Nanobody variants against SH3 domain-binding glutamic acid-rich-like protein

The surface this nanobody covers on SH3 domain-binding glutamic acid-rich-like protein includes a helix, a strand and the loop between them. Glutamates run across it, interspersed with basic and hydrophobic side chains.

Target sequence: MVIRVFIASSSGFVAIKKKQQDVVRFLEANKIEFEEVDITMSEEQRQWMYKNVPPEKKPAQGNPLPPQIFNGDRYCGDYDSFFESKESNTVFSFLGLKPRLTSKVGKSYLILV

Starting nanobody: EVQLVESGGGLVQPGGSLRLSCAASGFTISDYVMSWVRQAPGKGLEWIGRIFRFGVTDYNPSLKSLVTISRDNSKNTLYLQMNSLRAEDTATYYCARGRKGYHYPGIEALAYWGQGTTVTVSS

Predicted complex (target, then binder):
Amino acid sequence: MVIRVFIASSSGFVAIKKKQQDVVRFLEANKIEFEEVDITMSEEQRQWMYKNVPPEKKPAQGNPLPPQIFNGDRYCGDYDSFFESKESNTVFSFLGLKPRLTSKVGKSYLILV
Amino acid sequence: EVQLVESGGGLVQPGGSLRLSCAASGFTISDYVMSWVRQAPGKGLEWIGRIFRFGVTDYNPSLKSLVTISRDNSKNTLYLQMNSLRAEDTATYYCARGRKGYHYPGIEALAYWGQGTTVTVSS
Repeated sequence: MVIRVFIASSSGFVAIKKKQQDVVRFLEANKIEFEEVDITMSEEQRQWMYKNVPPEKKPAQGNPLPPQIFNGDRYCGDYDSFFESKESNTVFSFLGLKPRLTSKVGKSYLILV
Repeated sequence: EVQLVESGGGLVQPGGSLRLSCAASGFTISDYVMSWVRQAPGKGLEWIGRIFRFGVTDYNPSLKSLVTISRDNSKNTLYLQMNSLRAEDTATYYCARGRKGYHYPGIEALAYWGQGTTVTVSS
């Protein structure tokens, strides 16, 4: 199963671009395997994202905005959920990945970017 | 047209250092994960390491103390610094690019390869 981050590479909104980069930077820093799926380059992937965000997570108006994070076909969350998982030190559980133990004294380390 | 051209190989004495270059054209190297791979005579391919889009590096644990990957985005060029070279480091060295958006370790996700540059470590 591979982490997939749906992004819009040609978004005109600075906030969306920064959120997408924040997710990518975090995954790179922690050497997590993932794919970027660019919805501006594939209408099929855009429609898949729209359909596969759970109904209770969709906005009241319009379509879900990138970034949207999946593990294979399983929905993990949007940027806000991702950010909360970093703040609560639950990001590996959020991604559906096993925790990493990288500390000499048993503490888990994350590379926060 | 995607093109990768390695250079900087040659003969070096044991204990020496060498920096290899990989000039890229047809794409921007900071948009991709870039890798170095080597092949010793009569051996299989050995993944050396990679540099991620935002500059984080990741190395084969067995080579980590000997190598450093860097890049100069203004020159669209990838580098491999090798130190404390040994006879067993004699190989052809390749740079390679993954597909856009693919962030996998190892050589199986590498789509475009350079021709290689040969390093010989000998007295």

Every structure and every verdict on binding here comes from computation, not measurement. Numbering is sequential along each chain and follows no antibody scheme. Each candidate carries substitutions in the binder and is compared with the template, the best design so far.

Problem: D58Q changes a CDR2 aspartate lying against target K31. H103L replaces a CDR3 histidine that touches target E28 and hydrogen-bonds to F34 and E36. Is the pair tolerated without loss of predicted affinity?

Solution: No, much predicted affinity is lost, and no reliable pose emerges. Leucine cannot form histidine's side-chain hydrogen bonds, but either substitution could be responsible.

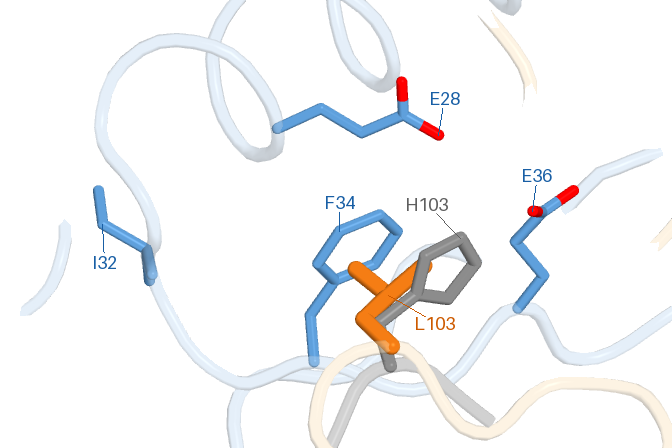
H103L is overlaid on the template's pose near target E28, F34 and E36, with the old side chain gray, the new one orange and target residues blue. These views use one predicted model apiece and draw its polar contacts as dashes; a bond that most other predictions lack is treated as absent in the text.

Problem: In CDR2, F54 rests on the target helix at Q21, V24 and R25 and makes a backbone hydrogen bond to E28. How would you characterise the impact of F54R on the bound state?

Solution: The modelled complex is strongly destabilised, leaving its geometry uncertain. A flexible, charged arginine probably covers this patch less well than a flat, nonpolar ring.

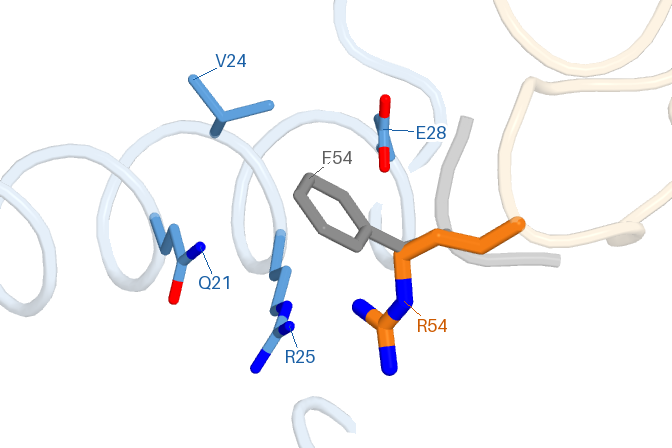
F54R is shown with target Q21, V24, R25 and E28.

Problem: V56T adds a hydroxyl where CDR2 touches target E28 and A29, and H103Y enlarges the ring beside target E28, F34 and E36. Do they leave binding better or worse?

Solution: Worse, by prediction, with no dependable contacts to examine. Tyrosine may fit the histidine's site poorly, though its effect cannot be separated from threonine's.

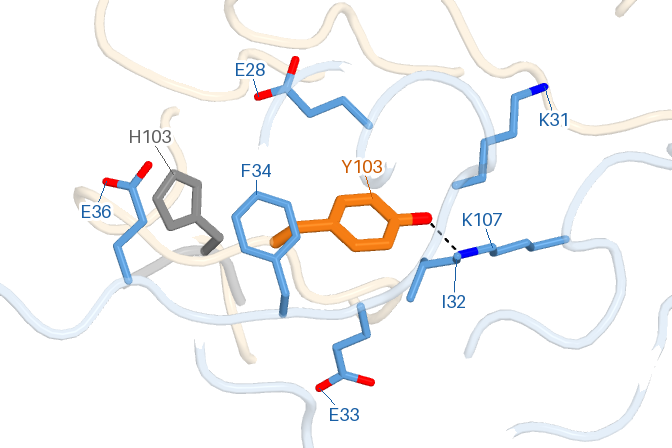
H103Y appears among target residues including E28, F34 and E36.

Problem: D58E lengthens the acid beside target K31. G101N adds a side chain to a CDR3 glycine whose backbone hydrogen-bonds to that of target E36. Which should bind more tightly, candidate or template?

Solution: The template, by a wide predicted margin. The candidate cannot be placed reliably. Asparagine might hinder the backbone pairing, but D58E may also contribute.

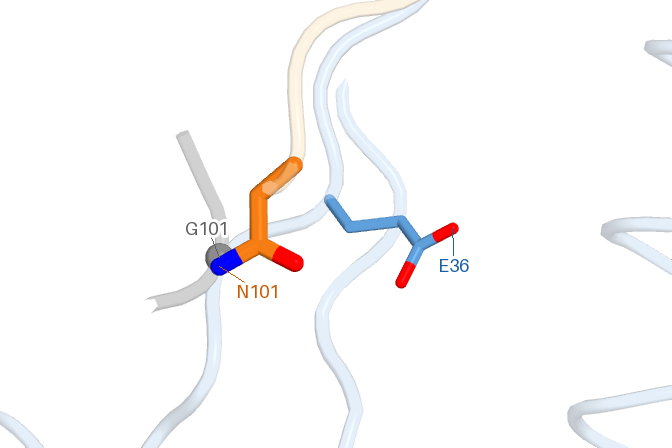
G101N is shown beside target E36.

Problem: F52 in CDR2 lies against target E28. Is F52L tolerated without loss of predicted affinity?

Solution: Yes, and predicted affinity even improves, so F52L enters the template. Leucine still touches target E28, while binder V56 no longer does. The smaller side chain may fit more comfortably against the helix, though the contacts alone do not explain the gain.

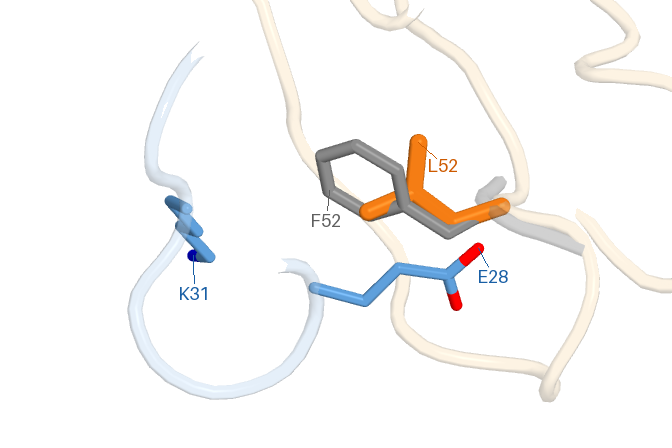
F52L is shown with target E28 and K31.

Problem: R53L replaces a CDR2 arginine that forms a salt bridge with target E36 and a backbone hydrogen bond to E28. P105A replaces a CDR3 proline resting on target E33. How do they affect the bound state?

Solution: The modelled bound state is stabilised, and both are carried forward. The pose shifts: L53 loses the salt bridge but keeps the backbone bond, A105 makes a backbone hydrogen bond to target E33, and binder H103 gains a hydrogen bond to target E28. Replacing proline frees a backbone NH, which may help, but neither substitution can be credited alone.

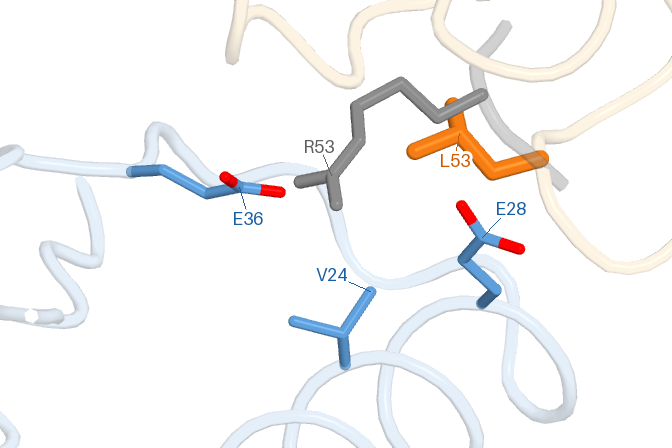
R53L is shown with target V24, E28 and E36.

Problem: G101R puts a positive side chain on the glycine paired with the backbone of target E36. Does it leave binding better or worse?

Solution: Far worse, the prediction says, and no clear pose results. Any attraction to the glutamate seems outweighed by the need for glycine's small size or backbone freedom.

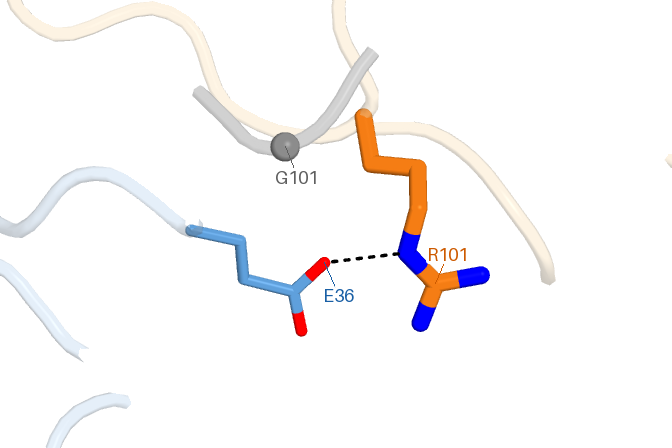
G101R appears next to target E36.

Problem: D58W and G101Y bring large aromatic rings to the positions contacting target K31 and E36, respectively. Compared with the template, which is the tighter binder?

Solution: The template is expected to bind far more tightly. The candidate's placement is unresolved, and crowding at either site is plausible.

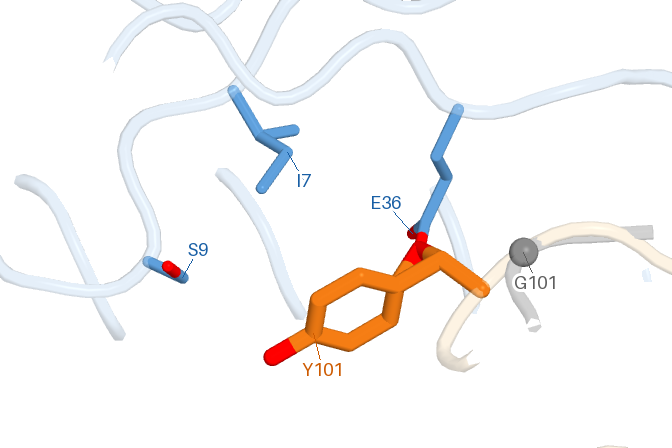
G101Y is shown with target I7, S9 and E36.

Problem: F54L removes the ring covering target Q21, V24 and R25. H103Y replaces the histidine now hydrogen-bonded to target E28, F34 and E36. Is predicted affinity preserved?

Solution: No, predicted affinity falls steeply, without a trustworthy pose. The pair may disturb the hold on both helix and strand, in unknown proportions.

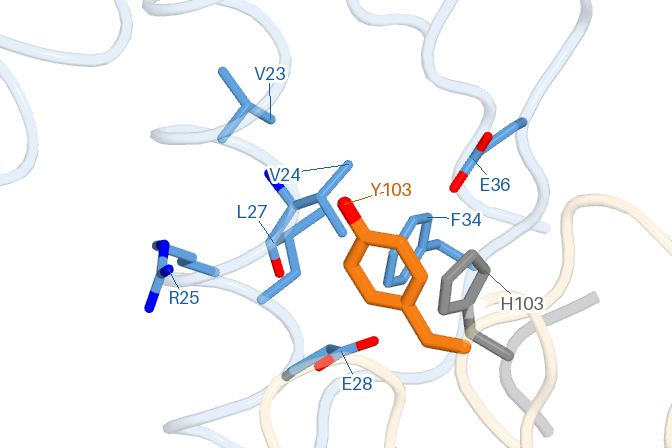
H103Y is overlaid on the template's pose near target V24, E28, F34 and E36.

Problem: T57W enlarges a CDR2 residue that only grazes target K31, while D58Q neutralises the aspartate lying against that lysine. What happens to the bound state?

Solution: It is greatly destabilised in the model, and the new contacts are uncertain. Added bulk, lost charge attraction or both could be the cause.

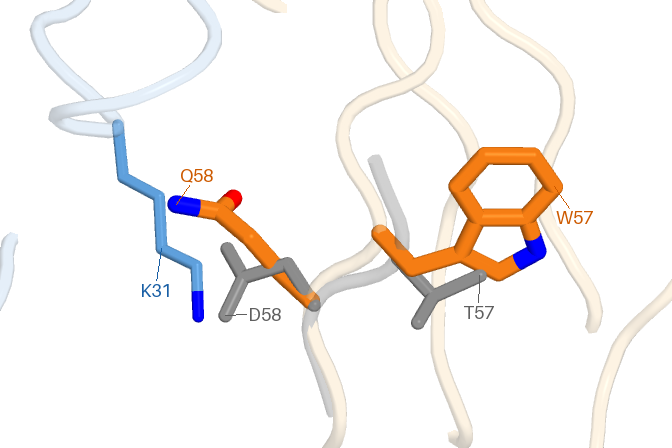
T57W and D58Q are overlaid on the template's pose beside target K31.

Problem: F54N puts a small polar amide where the phenyl ring meets target Q21, V24 and R25. Is binding better or worse for it?

Solution: Predicted binding is much worse, with no settled pose. As with arginine, the likely cost is lost nonpolar packing on the valine and the carbon chains of its neighbours.

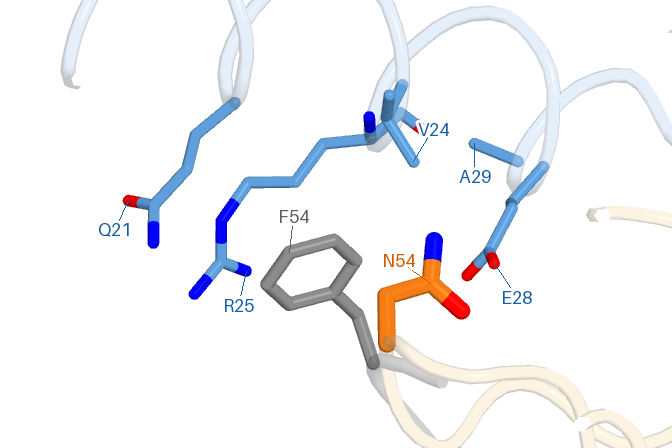
F54N is overlaid on the template's pose near target Q21, V24, R25 and E28.

Problem: G101T places a compact, branched residue at the backbone pairing with target E36. Which should hold the target more tightly, this candidate or the template?

Solution: The template, by a large computed margin. The candidate has no convincing pose. Since threonine and arginine both fare badly, the position probably needs glycine's flexibility or lack of bulk.

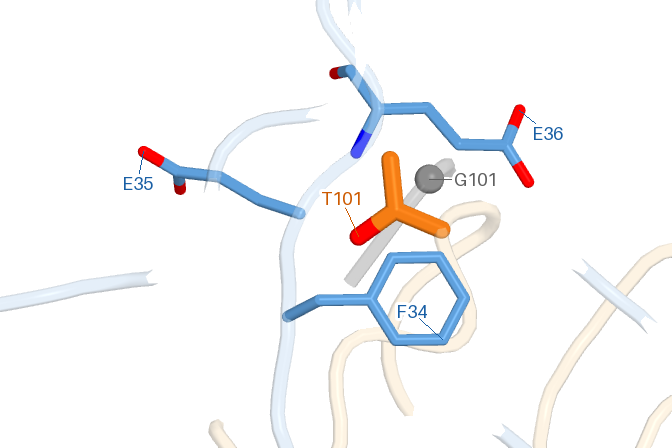
G101T is overlaid on the template's pose beside target F34, E35 and E36.

Problem: L52F restores the starting phenylalanine where leucine touches target E28. Is it tolerated without loss of predicted affinity?

Solution: No, the predicted loss is large. Phenylalanine still meets target E28, so the contacts offer little explanation. Leucine is preferred in both backgrounds, which suggests a better match of shape.

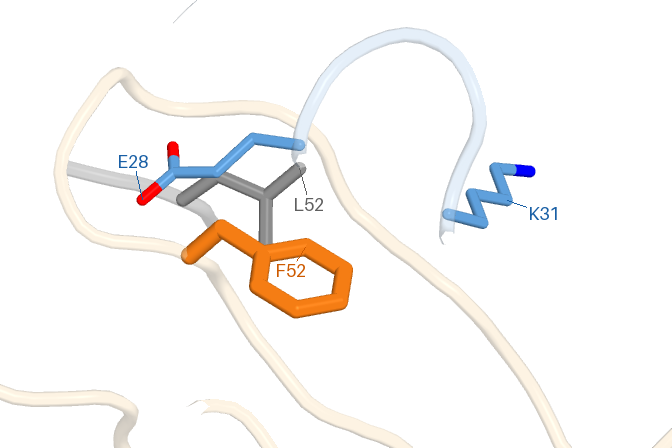
L52F appears with target E28 and K31.

Problem: Binder H103 hydrogen-bonds to target E28 and E36 and pairs with the backbone of F34. How would you characterise the impact of H103L alone?

Solution: The computed bound state is severely destabilised, and its arrangement is unclear. Leucine offers similar bulk, so the missing ingredient is probably the polar ring and its hydrogen bonding.

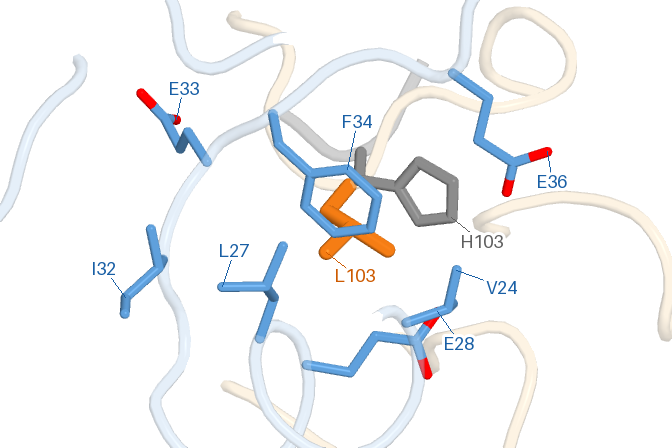
H103L is overlaid on the template's pose among target E28, F34 and E36.

Problem: Y104 in CDR3 lies against target V2, E33 and F34 and hydrogen-bonds to E35. Does Y104R leave binding better or worse?

Solution: Worse, as modelled. The pose shifts, and arginine keeps touching target V2 and E33 and forms a salt bridge with E35, but loses F34. The charge pair may not repay the loss of ring packing.

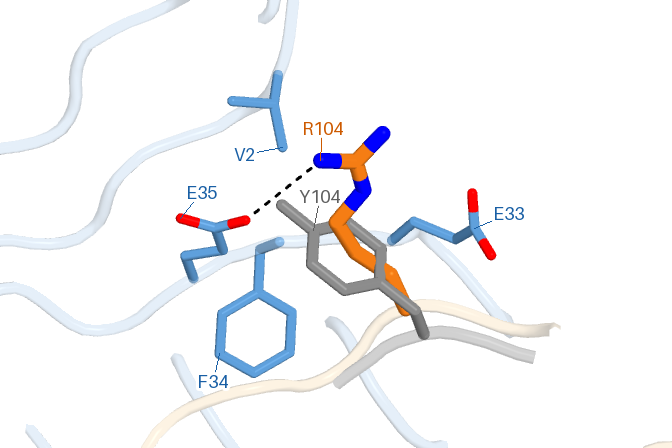
Y104R is shown with target V2, E33, F34 and E35.

Problem: Y104H offers a smaller polar ring in place of the same tyrosine, which contacts target V2, E33, F34 and E35. Which binds more tightly in the model, candidate or template?

Solution: The candidate is predicted to, and it becomes the template. Histidine retains the contacts with target V2 and E33 and the hydrogen bond to E35, and now rests against E35 instead of F34. Contact with F34 thus seems dispensable here, and a compact hydrogen-bonding ring may fit best.

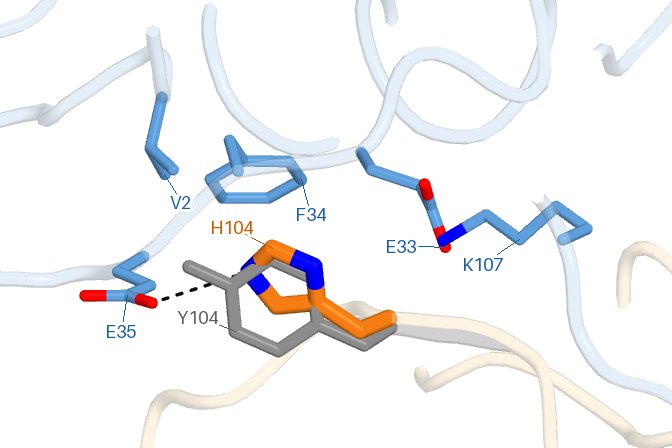
Y104H appears with target V2, E33, F34 and E35.

Problem: Binder H103 now lies against target F34 and E36, bonding to the backbone of the first and hydrogen-bonding to the second. Is H103Y tolerated on its own?

Solution: No, computed affinity drops sharply and no credible pose remains. Tyrosine is aromatic and can hydrogen-bond, but its greater reach probably misplaces the polar group.

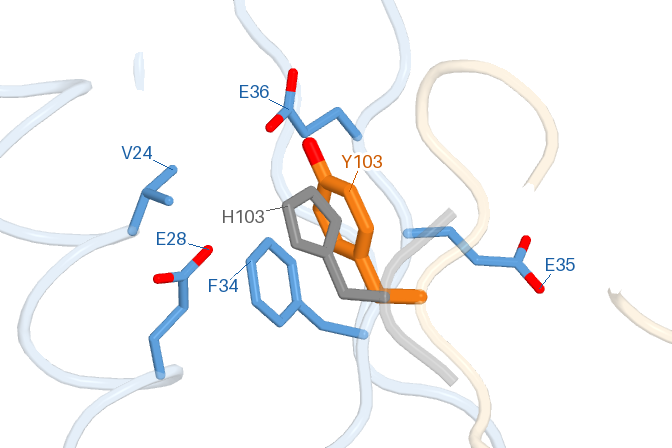
H103Y is overlaid on the template's pose near target E28, F34, E35 and E36.

Problem: F54H puts a polar ring over target Q21, V24 and R25, and I107V shortens a CDR3 side chain touching target I111. What is their impact on the bound state?

Solution: The predicted complex is much less stable, with its contacts undetermined. Both substitutions reduce nonpolar surface, so either could account for the loss.

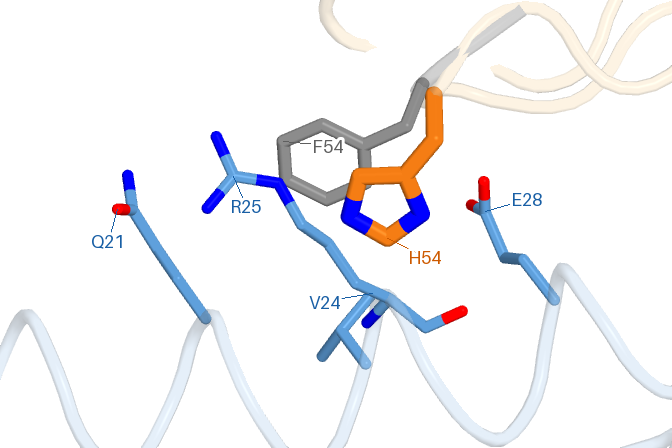
F54H is overlaid on the template's pose beside target Q21, V24, R25 and E28.

Problem: R50 in CDR2 only brushes target K31 and E33. Does R50W leave binding better or worse?

Solution: Far worse in the prediction, which yields no reliable placement. Such light contacts do not explain the loss. Tryptophan might crowd the interface or unsettle the binder's own loops.

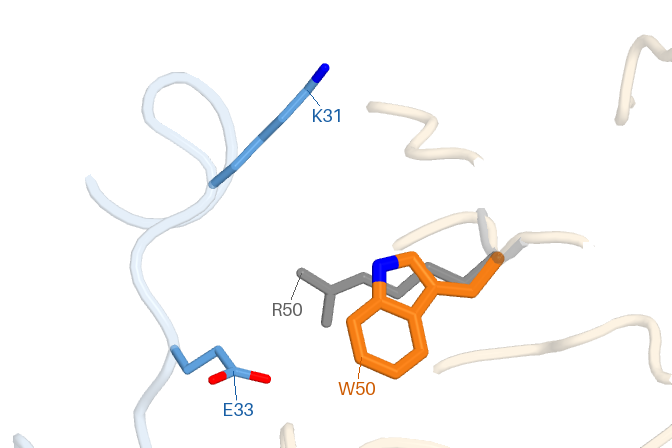
R50W is overlaid on the template's pose near target K31 and E33.

The best design of the series carries F52L, R53L, Y104H and P105A. It ranks far above the start in predicted binding, and its interface is modelled with confidence.

Final sequence: EVQLVESGGGLVQPGGSLRLSCAASGFTISDYVMSWVRQAPGKGLEWIGRILLFGVTDYNPSLKSLVTISRDNSKNTLYLQMNSLRAEDTATYYCARGRKGYHHAGIEALAYWGQGTTVTVSS

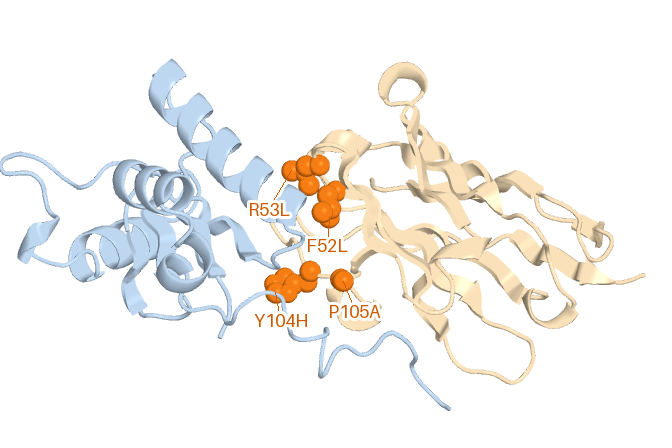
The whole final complex shows the target in pale blue and the binder in pale orange, with side chains that differ from the start as orange spheres.

Along the target's helix, the predictions favor nonpolar CDR2 side chains of particular shapes: phenylalanine at binder position 54 over target Q21, V24 and R25, and leucine at 52 against target E28. Binder L53 and F54 add backbone hydrogen bonds to that glutamate. Binder V56, T57 and D58 meet target K31 and seem worth keeping, although they are only ever changed alongside another position.

Along the target's strand, the predictions favor backbone pairing and compact residues: glycine at binder position 101 opposite target E36, histidine at 103 against target F34 and E36, and histidine at 104 beside target E35. Binder A105, favored jointly with L53, bonds to target E33. Near the target's C terminus, binder framework residues L45 and W47 pair with the backbones of target I111 and Y109, though no candidate tests those two positions.

The predictions argue against any of the tried side chains at binder position 101, against replacing F54 or H103, and against tryptophan at 50 or phenylalanine at 52. They also discourage adding positive charge merely because the surface is acidic, since arginine at 54, 101 or 104 lowers predicted binding. What they favor on this target is close fit and well-placed hydrogen bonds.